Side-chain swaps in a minibinder against a putative gamma-glutamylcyclotransferase

The target was a putative gamma-glutamylcyclotransferase from leotiomyceta, or possibly one domain of it.

Target sequence: MSLPTRNPNEKAEPPSFTPHYMFFYGSLMDPDVLRTIANLPSPPTTKKGSIKGFTMKMWSVYPTLIPTTNSNNTEEVPTIPGVLWKVETEEQFQRLAAYETSAYTSCACAVVLEETGETVTDCRTFCWAGDVESSELRDGRFDLEWYQRHFKPAIFKRNSEVEEYIYEF

Starting design: MKRFTKASEYTREDAQQVFKYAFQAAFEIFEQGGDAAKAFRILGQIERLIADFLDGNPSPDFAKELNELLDRLEELLSA

Here is the predicted structure of the unmutated complex.
């Protein structure tokens, strides 16, 4: 049995979206934020894990990742904690990418799952798309509990209780 | 969005309502196919100002900076 041979002069179509795992290390680690951004019917279940090979920087109140220059000392390379979630549809991905804006791009990563120690390869994460030496980037760490305390209540009051505060004025 | 001229005129609730408004505006710009990158960048700057305000350390020009960012965001919303 033989398959049709591709004509060598034909260009492959641009890759279409395929479902894939993404690693989130900022506000999207909160399942209610992820639900809102990806427009899901309920808060998703994610898996805790970590990645290496990146250095975290802060862009305003949001974290971003810069690929780390190779070092011969792995104890100096931070382990970035986060969550792993499978992006099933192109719409979900487009909404996530828009939320991250053109300041981020997609980088390959391998996620070590916290629960099992398994390494999941072929994952993607959002990483810094701009100049790695940009003055907009500052040293710091993302503090999810601080974010949840200050911004999450305002977001979810707005999303779940579009009450009188906005529409009564 | 209501505008004030001094940080002392903002309550904690006012600051949270400004963030709520800005977040909705940025997502509306995104949903309409507008300049989402700029909108979310402006939103991030607004969030930083509000975070500092809520922590008791408002920027010296908090109200002016916030009004300018809201003006830019509303320009995108209307575009």
């Amino acid at each position: 049995m033989s398959l049709p041979t591709r004509n060598p002069n034909e260009k492959a179509e641009p890759p279409s979206f395929t479902p894939h795992y993404m690693f989130f290390y900022g506000s999207l680690m909160d399942p209610d934020v992820l639900r809102t951004i990806a427009n899901l019917p309920s808060p998703p279940t994610t898996k805790k894990g970590s990645i290496k090979g990146f250095t975290m920087k802060m862009w305003s109140v949001y974290p971003t990742l810069i690929p780390t220059t190779n070092s011969n000392n792995t104890e100096e390379v931070p382990t970035i904690p986060g969550v792993l979630w499978k992006v099933e549809t192109e719409e979900q991905f487009q909404r996530l990418a828009a939320y991250e804006t053109s300041a981020y791009t997609s980088c390959a990563c391998a996620v070590v799952l916290e629960e099992t120690g398994e390494t999941v390869t072929d994952c993607r994460t959002f990483c810094w798309a701009g100049d790695v030496e940009s003055s907009e980037l500052r040293d710091g760490r993302f503090d999810l509990e601080w974010y949840q305390r200050h911004f999450k209540p305002a977001i979810f009051k707005r999303n779940s209780e579009v009450e009188e505060y906005i529409y009564e004025f | 969005m209501k505008r004030f001229t001094k940080a002392s005129e903002y309550t904690r609730e006012d600051a949270q309502q400004v963030f709520k408004y800005a977040f909705q505006a940025a997502f509306e710009i995104f949903e309409q196919g507008g300049d989402a990158a700029k909108a979310f960048r402006i939103l991030g700057q607004i969030e930083r100002l509000i975070a500092d305000f809520l922590d008791g350390n408002p920027s010296p020009d908090f109200a002016k900076e916030l009004n300018e960012l809201l003006d830019r965001l509303e320009e995108l919303l209307s575009a």

This 79-residue minibinder had no convincing placement on the target. All structures and changes in binding were computed, and none was checked by measurement. Each design was built on, and compared with, the best one so far, called the parent.

1. The swaps F30Y and F40I changed a phenylalanine in each of the binder's first two helices, neither with reliable target contacts. According to the prediction, they made the binder worse at holding the target. It still found no clear position, so contacts could not explain the loss. The starting design remained the parent.

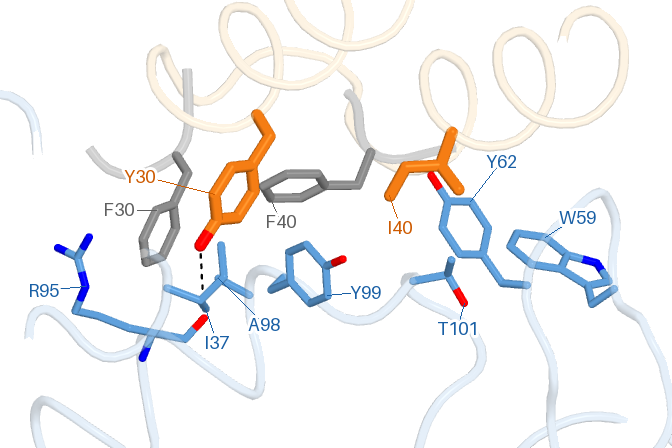
Binder swaps F30Y and F40I with target W59, Y62, Y99 and T101, showing old side chains in gray, new ones in orange and target residues in blue. Throughout, dashed lines are the polar contacts of just the one model drawn; some don't hold up in repeat predictions, and the text doesn't count them.

2. A37L and F40K altered two helix 2 residues that had no defined partners. This variant was predicted to be a far better binder and became the parent. L37 packed against target W59 and A103, while K40 lay against target W59, Y62 and T101 and hydrogen-bonded to the backbone of Y99. Leucine probably supplied missing hydrophobic surface, and lysine paired a long nonpolar stem with a polar tip, though their contributions could not be separated.

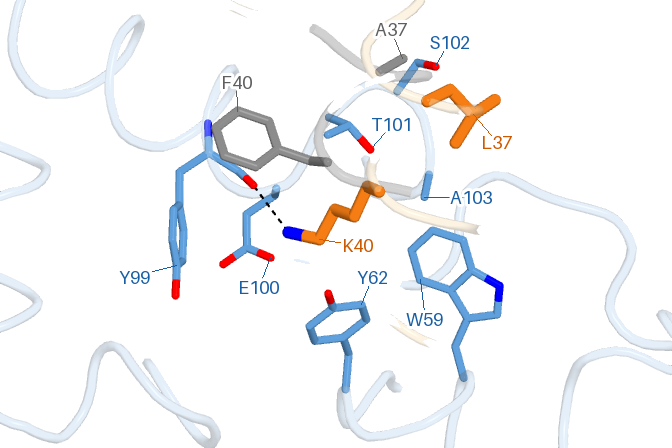
Binder swaps A37L and F40K with target W59, Y62, Y99, T101 and A103.

3. F27L replaced a helix 1 ring that rested on Y167 and F169, at the target's C-terminal end. The computed affinity rose, and the swap was kept. L27 only grazed target I37 and Y99, but binder F30 now reached target T101, and binder A51 and L54 reached target H150. Binder contacts with target R138 and W146 were lost. The smaller side chain may have let both helices settle differently.

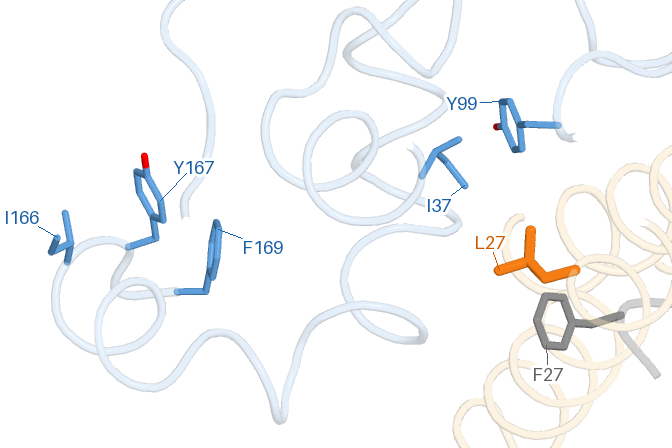
Binder swap F27L with target I37, Y99, Y167 and F169.

4. A36N enlarged a helix 2 alanine that touched target T101. In the model this looked like a step backward, and it was dropped. N36 still touched T101, so the contacts offered little explanation. Asparagine's lower helix propensity may have mattered.

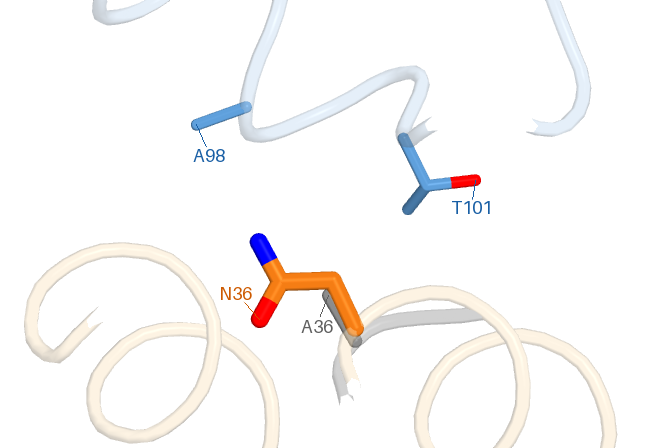
Binder swap A36N with target A98 and T101.

5. K20I, Q24D, E28D and R48E came together. In helix 1, K20 sat near target R158, while Q24 and E28 had no steady partners. In helix 2, R48 touched target V61 and sat near R138. The prediction had this design holding the target better, and it became the parent. I20 packed on target A154 and R158, D24 formed a salt bridge with R158, and D28 stayed unengaged. E48 kept target V61 and hydrogen-bonded to S60. Removing two positive charges near target arginines and adding an ion pair probably helped, but no swap could be credited alone.

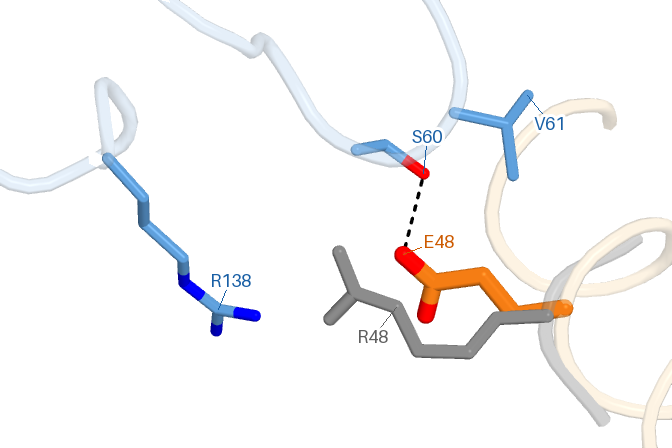
Binder swap R48E with target S60, V61 and R138.

6. L27Q changed a leucine now packed on target I37, and A51T changed a helix 2 alanine against target W146 and H150. The variant was modelled as a worse binder and was set aside. The binder shifted, with Q27 hydrogen-bonding to the backbone of target E168 and T51 keeping only W146. Binder F30 left target A98 and Y99. The new hydrogen bond apparently did not repay the lost packing.

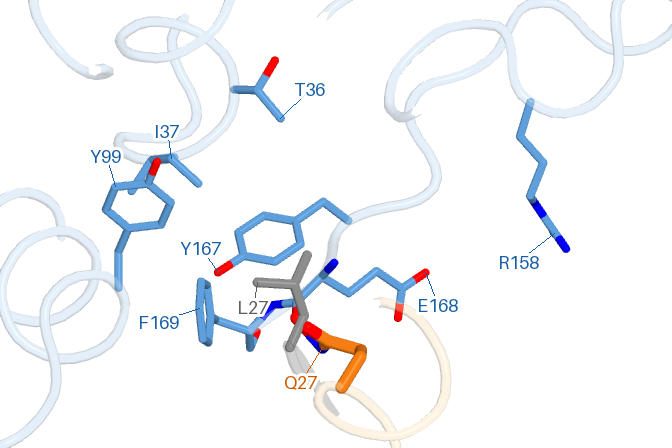
Binder swap L27Q with target I37, Y99 and E168.

7. The next swaps were F19Q, A36K, E47R and E48V. In helix 1, F19 packed on target F151, A154 and I155. In helix 2, A36 touched target T101, and E47 and E48 hydrogen-bonded to target Y62 and S60, respectively. Predicted affinity fell sharply, and the parent stayed. The binder moved, Q19 kept only F151, K36 made glancing contacts, and both hydrogen bonds disappeared. Losing hydrophobic cover and polar anchors together was the likely cost.

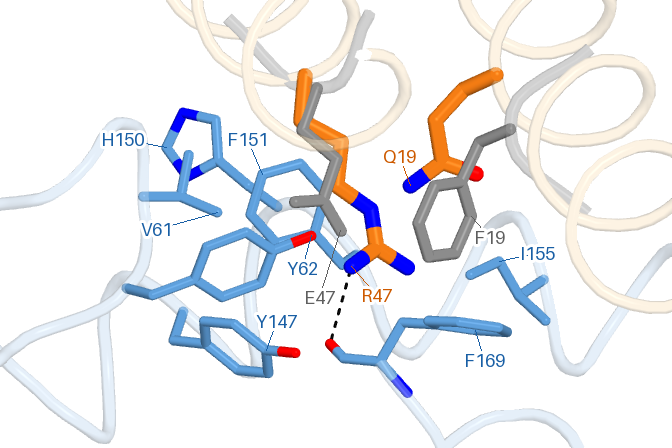
Binder swaps F19Q and E47R with target V61, Y62, F151 and I155.

8. L43E, E48D, A51E and D55N all lay in helix 2. L43 brushed target Y62, E48 engaged S60 and V61, A51 met W146 and H150, and D55 hydrogen-bonded to H150. Computationally this was a large step backward, and it was discarded. E43 still brushed Y62, and D48 hydrogen-bonded to S60 and the V61 backbone. However, E51 and N55 both lost H150, contacting W146 only. Crowding and charge at binder position 51 were plausible culprits among the four changes.

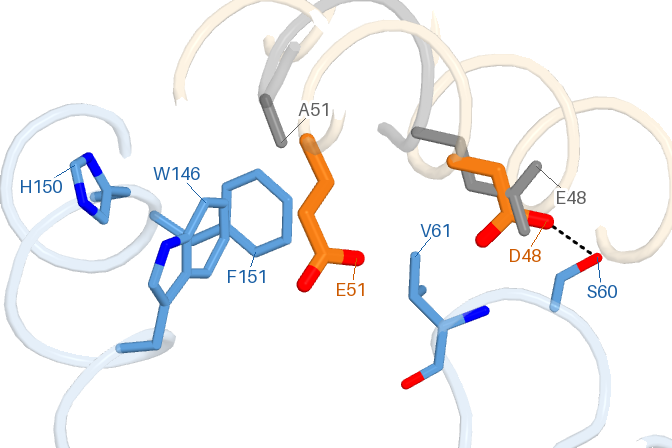
Binder swaps E48D and A51E with target S60, V61, W146 and H150.

9. A51M alone lengthened the alanine facing target W146 and H150. It was predicted to leave the binder much worse at holding the target and was not kept. M51 reached target V61, W146 and F151 but lost H150, and binder F19, L27 and F30 each lost a contact. Because methionine is nonpolar, the trouble was probably size: a longer side chain could have disturbed the seating of the whole binder.

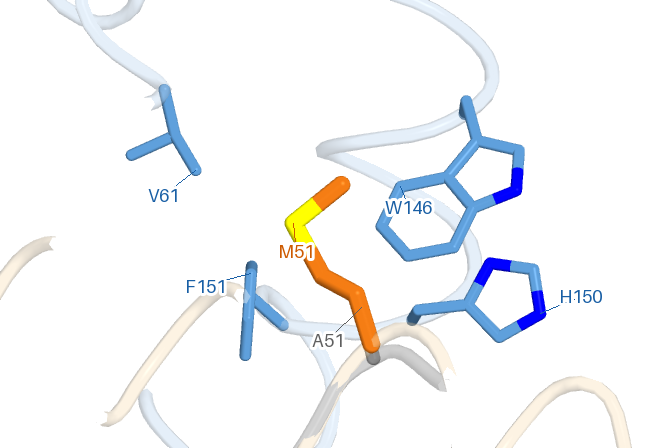
Binder swap A51M with target V61, W146, H150 and F151.

10. K40A and Q45G shortened two helix 2 residues. K40 had packed on target W59, Y62 and T101 and bonded to the Y99 backbone, whereas Q45 only skimmed S60. The variant was a far worse binder by prediction and was rejected. It no longer had a dependable placement. Removing the lysine likely cost an anchor, although glycine could also have loosened the helix.

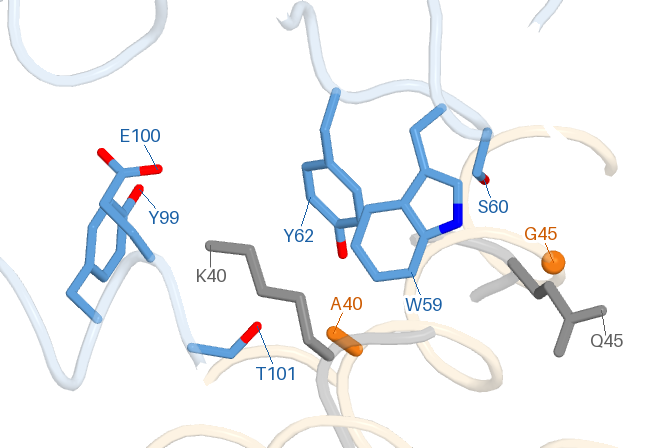
Binder swaps K40A and Q45G with target W59, S60, Y62, Y99 and T101.

11. A51D put a short acidic side chain where alanine met target W146 and H150. A large loss of affinity was computed, so the parent stood. D51 hydrogen-bonded to W146 and touched F151, but H150 was lost again, as were contacts from binder L27 and F30. As with threonine, glutamate and methionine, the site seemed to lack room, and burying a charge may have added to the cost.

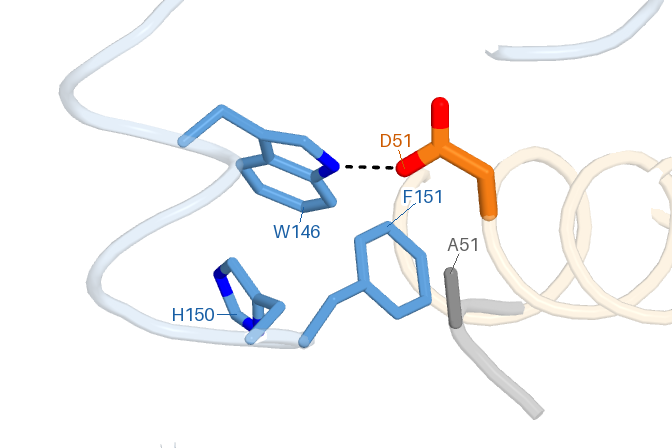
Binder swap A51D with target W146, H150 and F151.

12. F30Y, this time alone, added a hydroxyl to the helix 1 ring packed on target A98, Y99 and T101. The mutant looked like a setback in the model and was dropped. Y30 left all three for target F169, and binder G44 and E48 lost their hydrogen bonds to target S60. The original patch probably could not accommodate the hydroxyl.

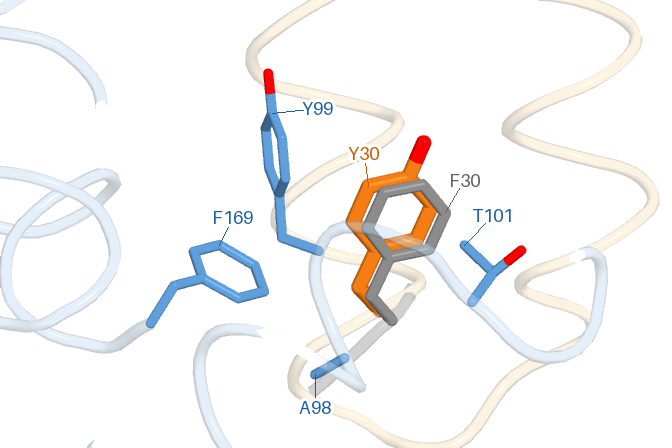
Binder swap F30Y with target A98, Y99, T101 and F169.

13. F19W, F23H, A36S and E48P spanned both helices. F19 had covered target F151, A154 and I155, F23 met target T36 and R158, A36 touched T101, and E48 engaged S60 and V61. The predicted hold on the target was much weaker, and none was retained. W19 and H23 each touched only F151, S36 made slight contacts, and P48 had no steady partner. Proline may have distorted helix 2, but the altered helix 1 packing could also have been responsible.

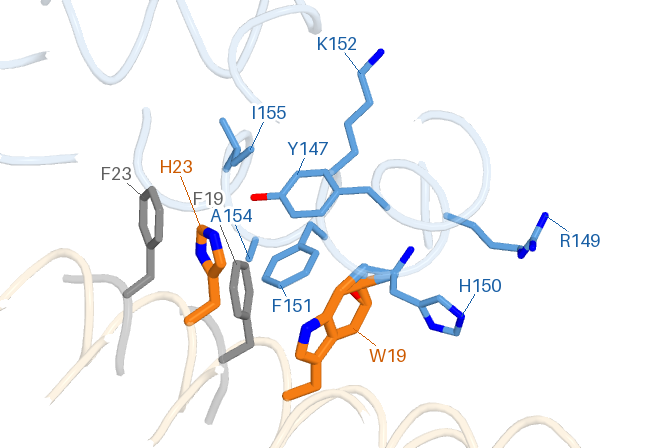
Binder swaps F19W and F23H with target F151, A154 and I155.

14. F19K and I20N made polar the helix 1 pair that covered target F151, A154, I155 and R158. This variant was computed to bind far worse, leaving the parent unchanged. K19 and N20 hydrogen-bonded to the backbones of target F151 and A154, respectively, but the binder shifted and its D24 lost the salt bridge to target R158. Polar bonds seemed a poor substitute for nonpolar packing here.

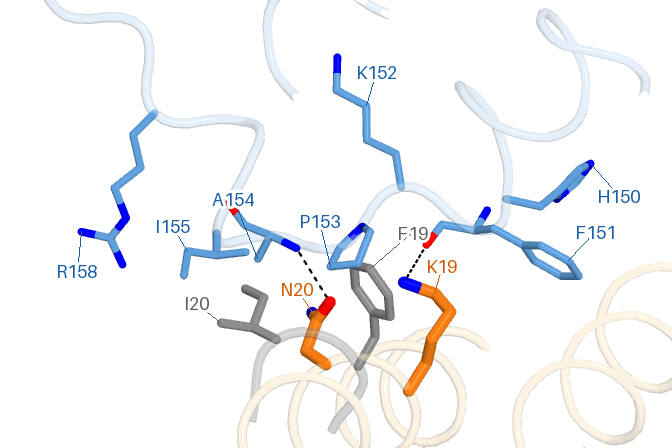
Binder swaps F19K and I20N with target F151, A154, I155 and R158.

15. K40Q alone replaced the lysine that lay on target W59, Y62 and T101 and bonded to the Y99 backbone. Expected affinity dropped steeply, and the swap was not kept. Q40 packed on the same three residues but hydrogen-bonded to T101 instead of Y99, and binder L27, F30 and G44 lost contacts. Packing alone thus seemed insufficient, with lysine's reach and charge probably mattering too.

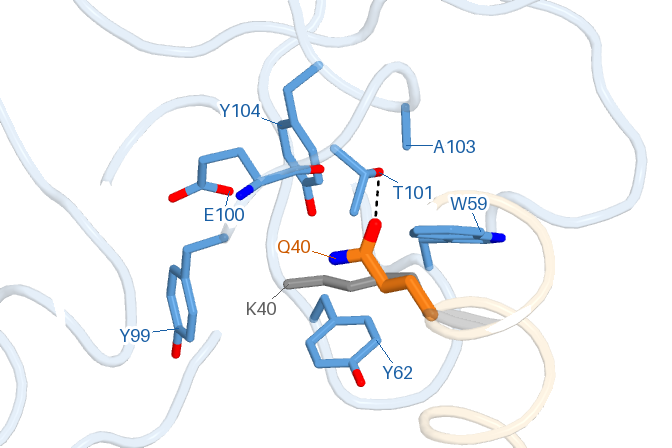
Binder swap K40Q with target W59, Y62, Y99 and T101.

The best overall was design 5, carrying K20I, Q24D, F27L, E28D, A37L, F40K and R48E. It had a confidently modelled interface and was predicted to bind far better than the start.

Final design: MKRFTKASEYTREDAQQVFIYAFDAALDIFEQGGDALKAKRILGQIEELIADFLDGNPSPDFAKELNELLDRLEELLSA

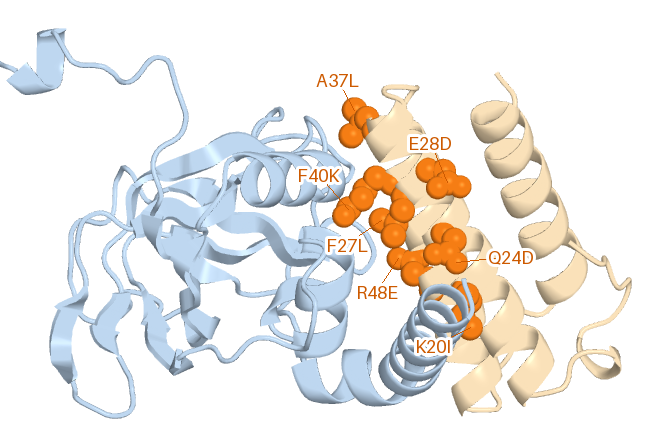
The final complex, with the target pale blue, the binder pale orange and side chains that differ from the start as orange spheres.

On binder helix 2, the predictions favored lysine at 40, reaching past target W59 and Y62 to the Y99 backbone, with leucine at 37 beside target W59. They favored alanine at 51, against target W146 and H150, and at 36, against target T101. Binder G44, E47 and E48 hydrogen-bonded to the target's S60–Y62 loop, R41 paired with target E136, and D55 bonded to target H150, though none of these was tested alone.

On helix 1, they favored nonpolar F19 and I20 over the target's F151–R158 stretch, acidic D24 beside target R158, leucine rather than phenylalanine at 27, and phenylalanine rather than tyrosine at 30. They disfavored bulk at 51, replacing K40, positive charge near target R138 and R158, and trading nonpolar packing for new hydrogen bonds.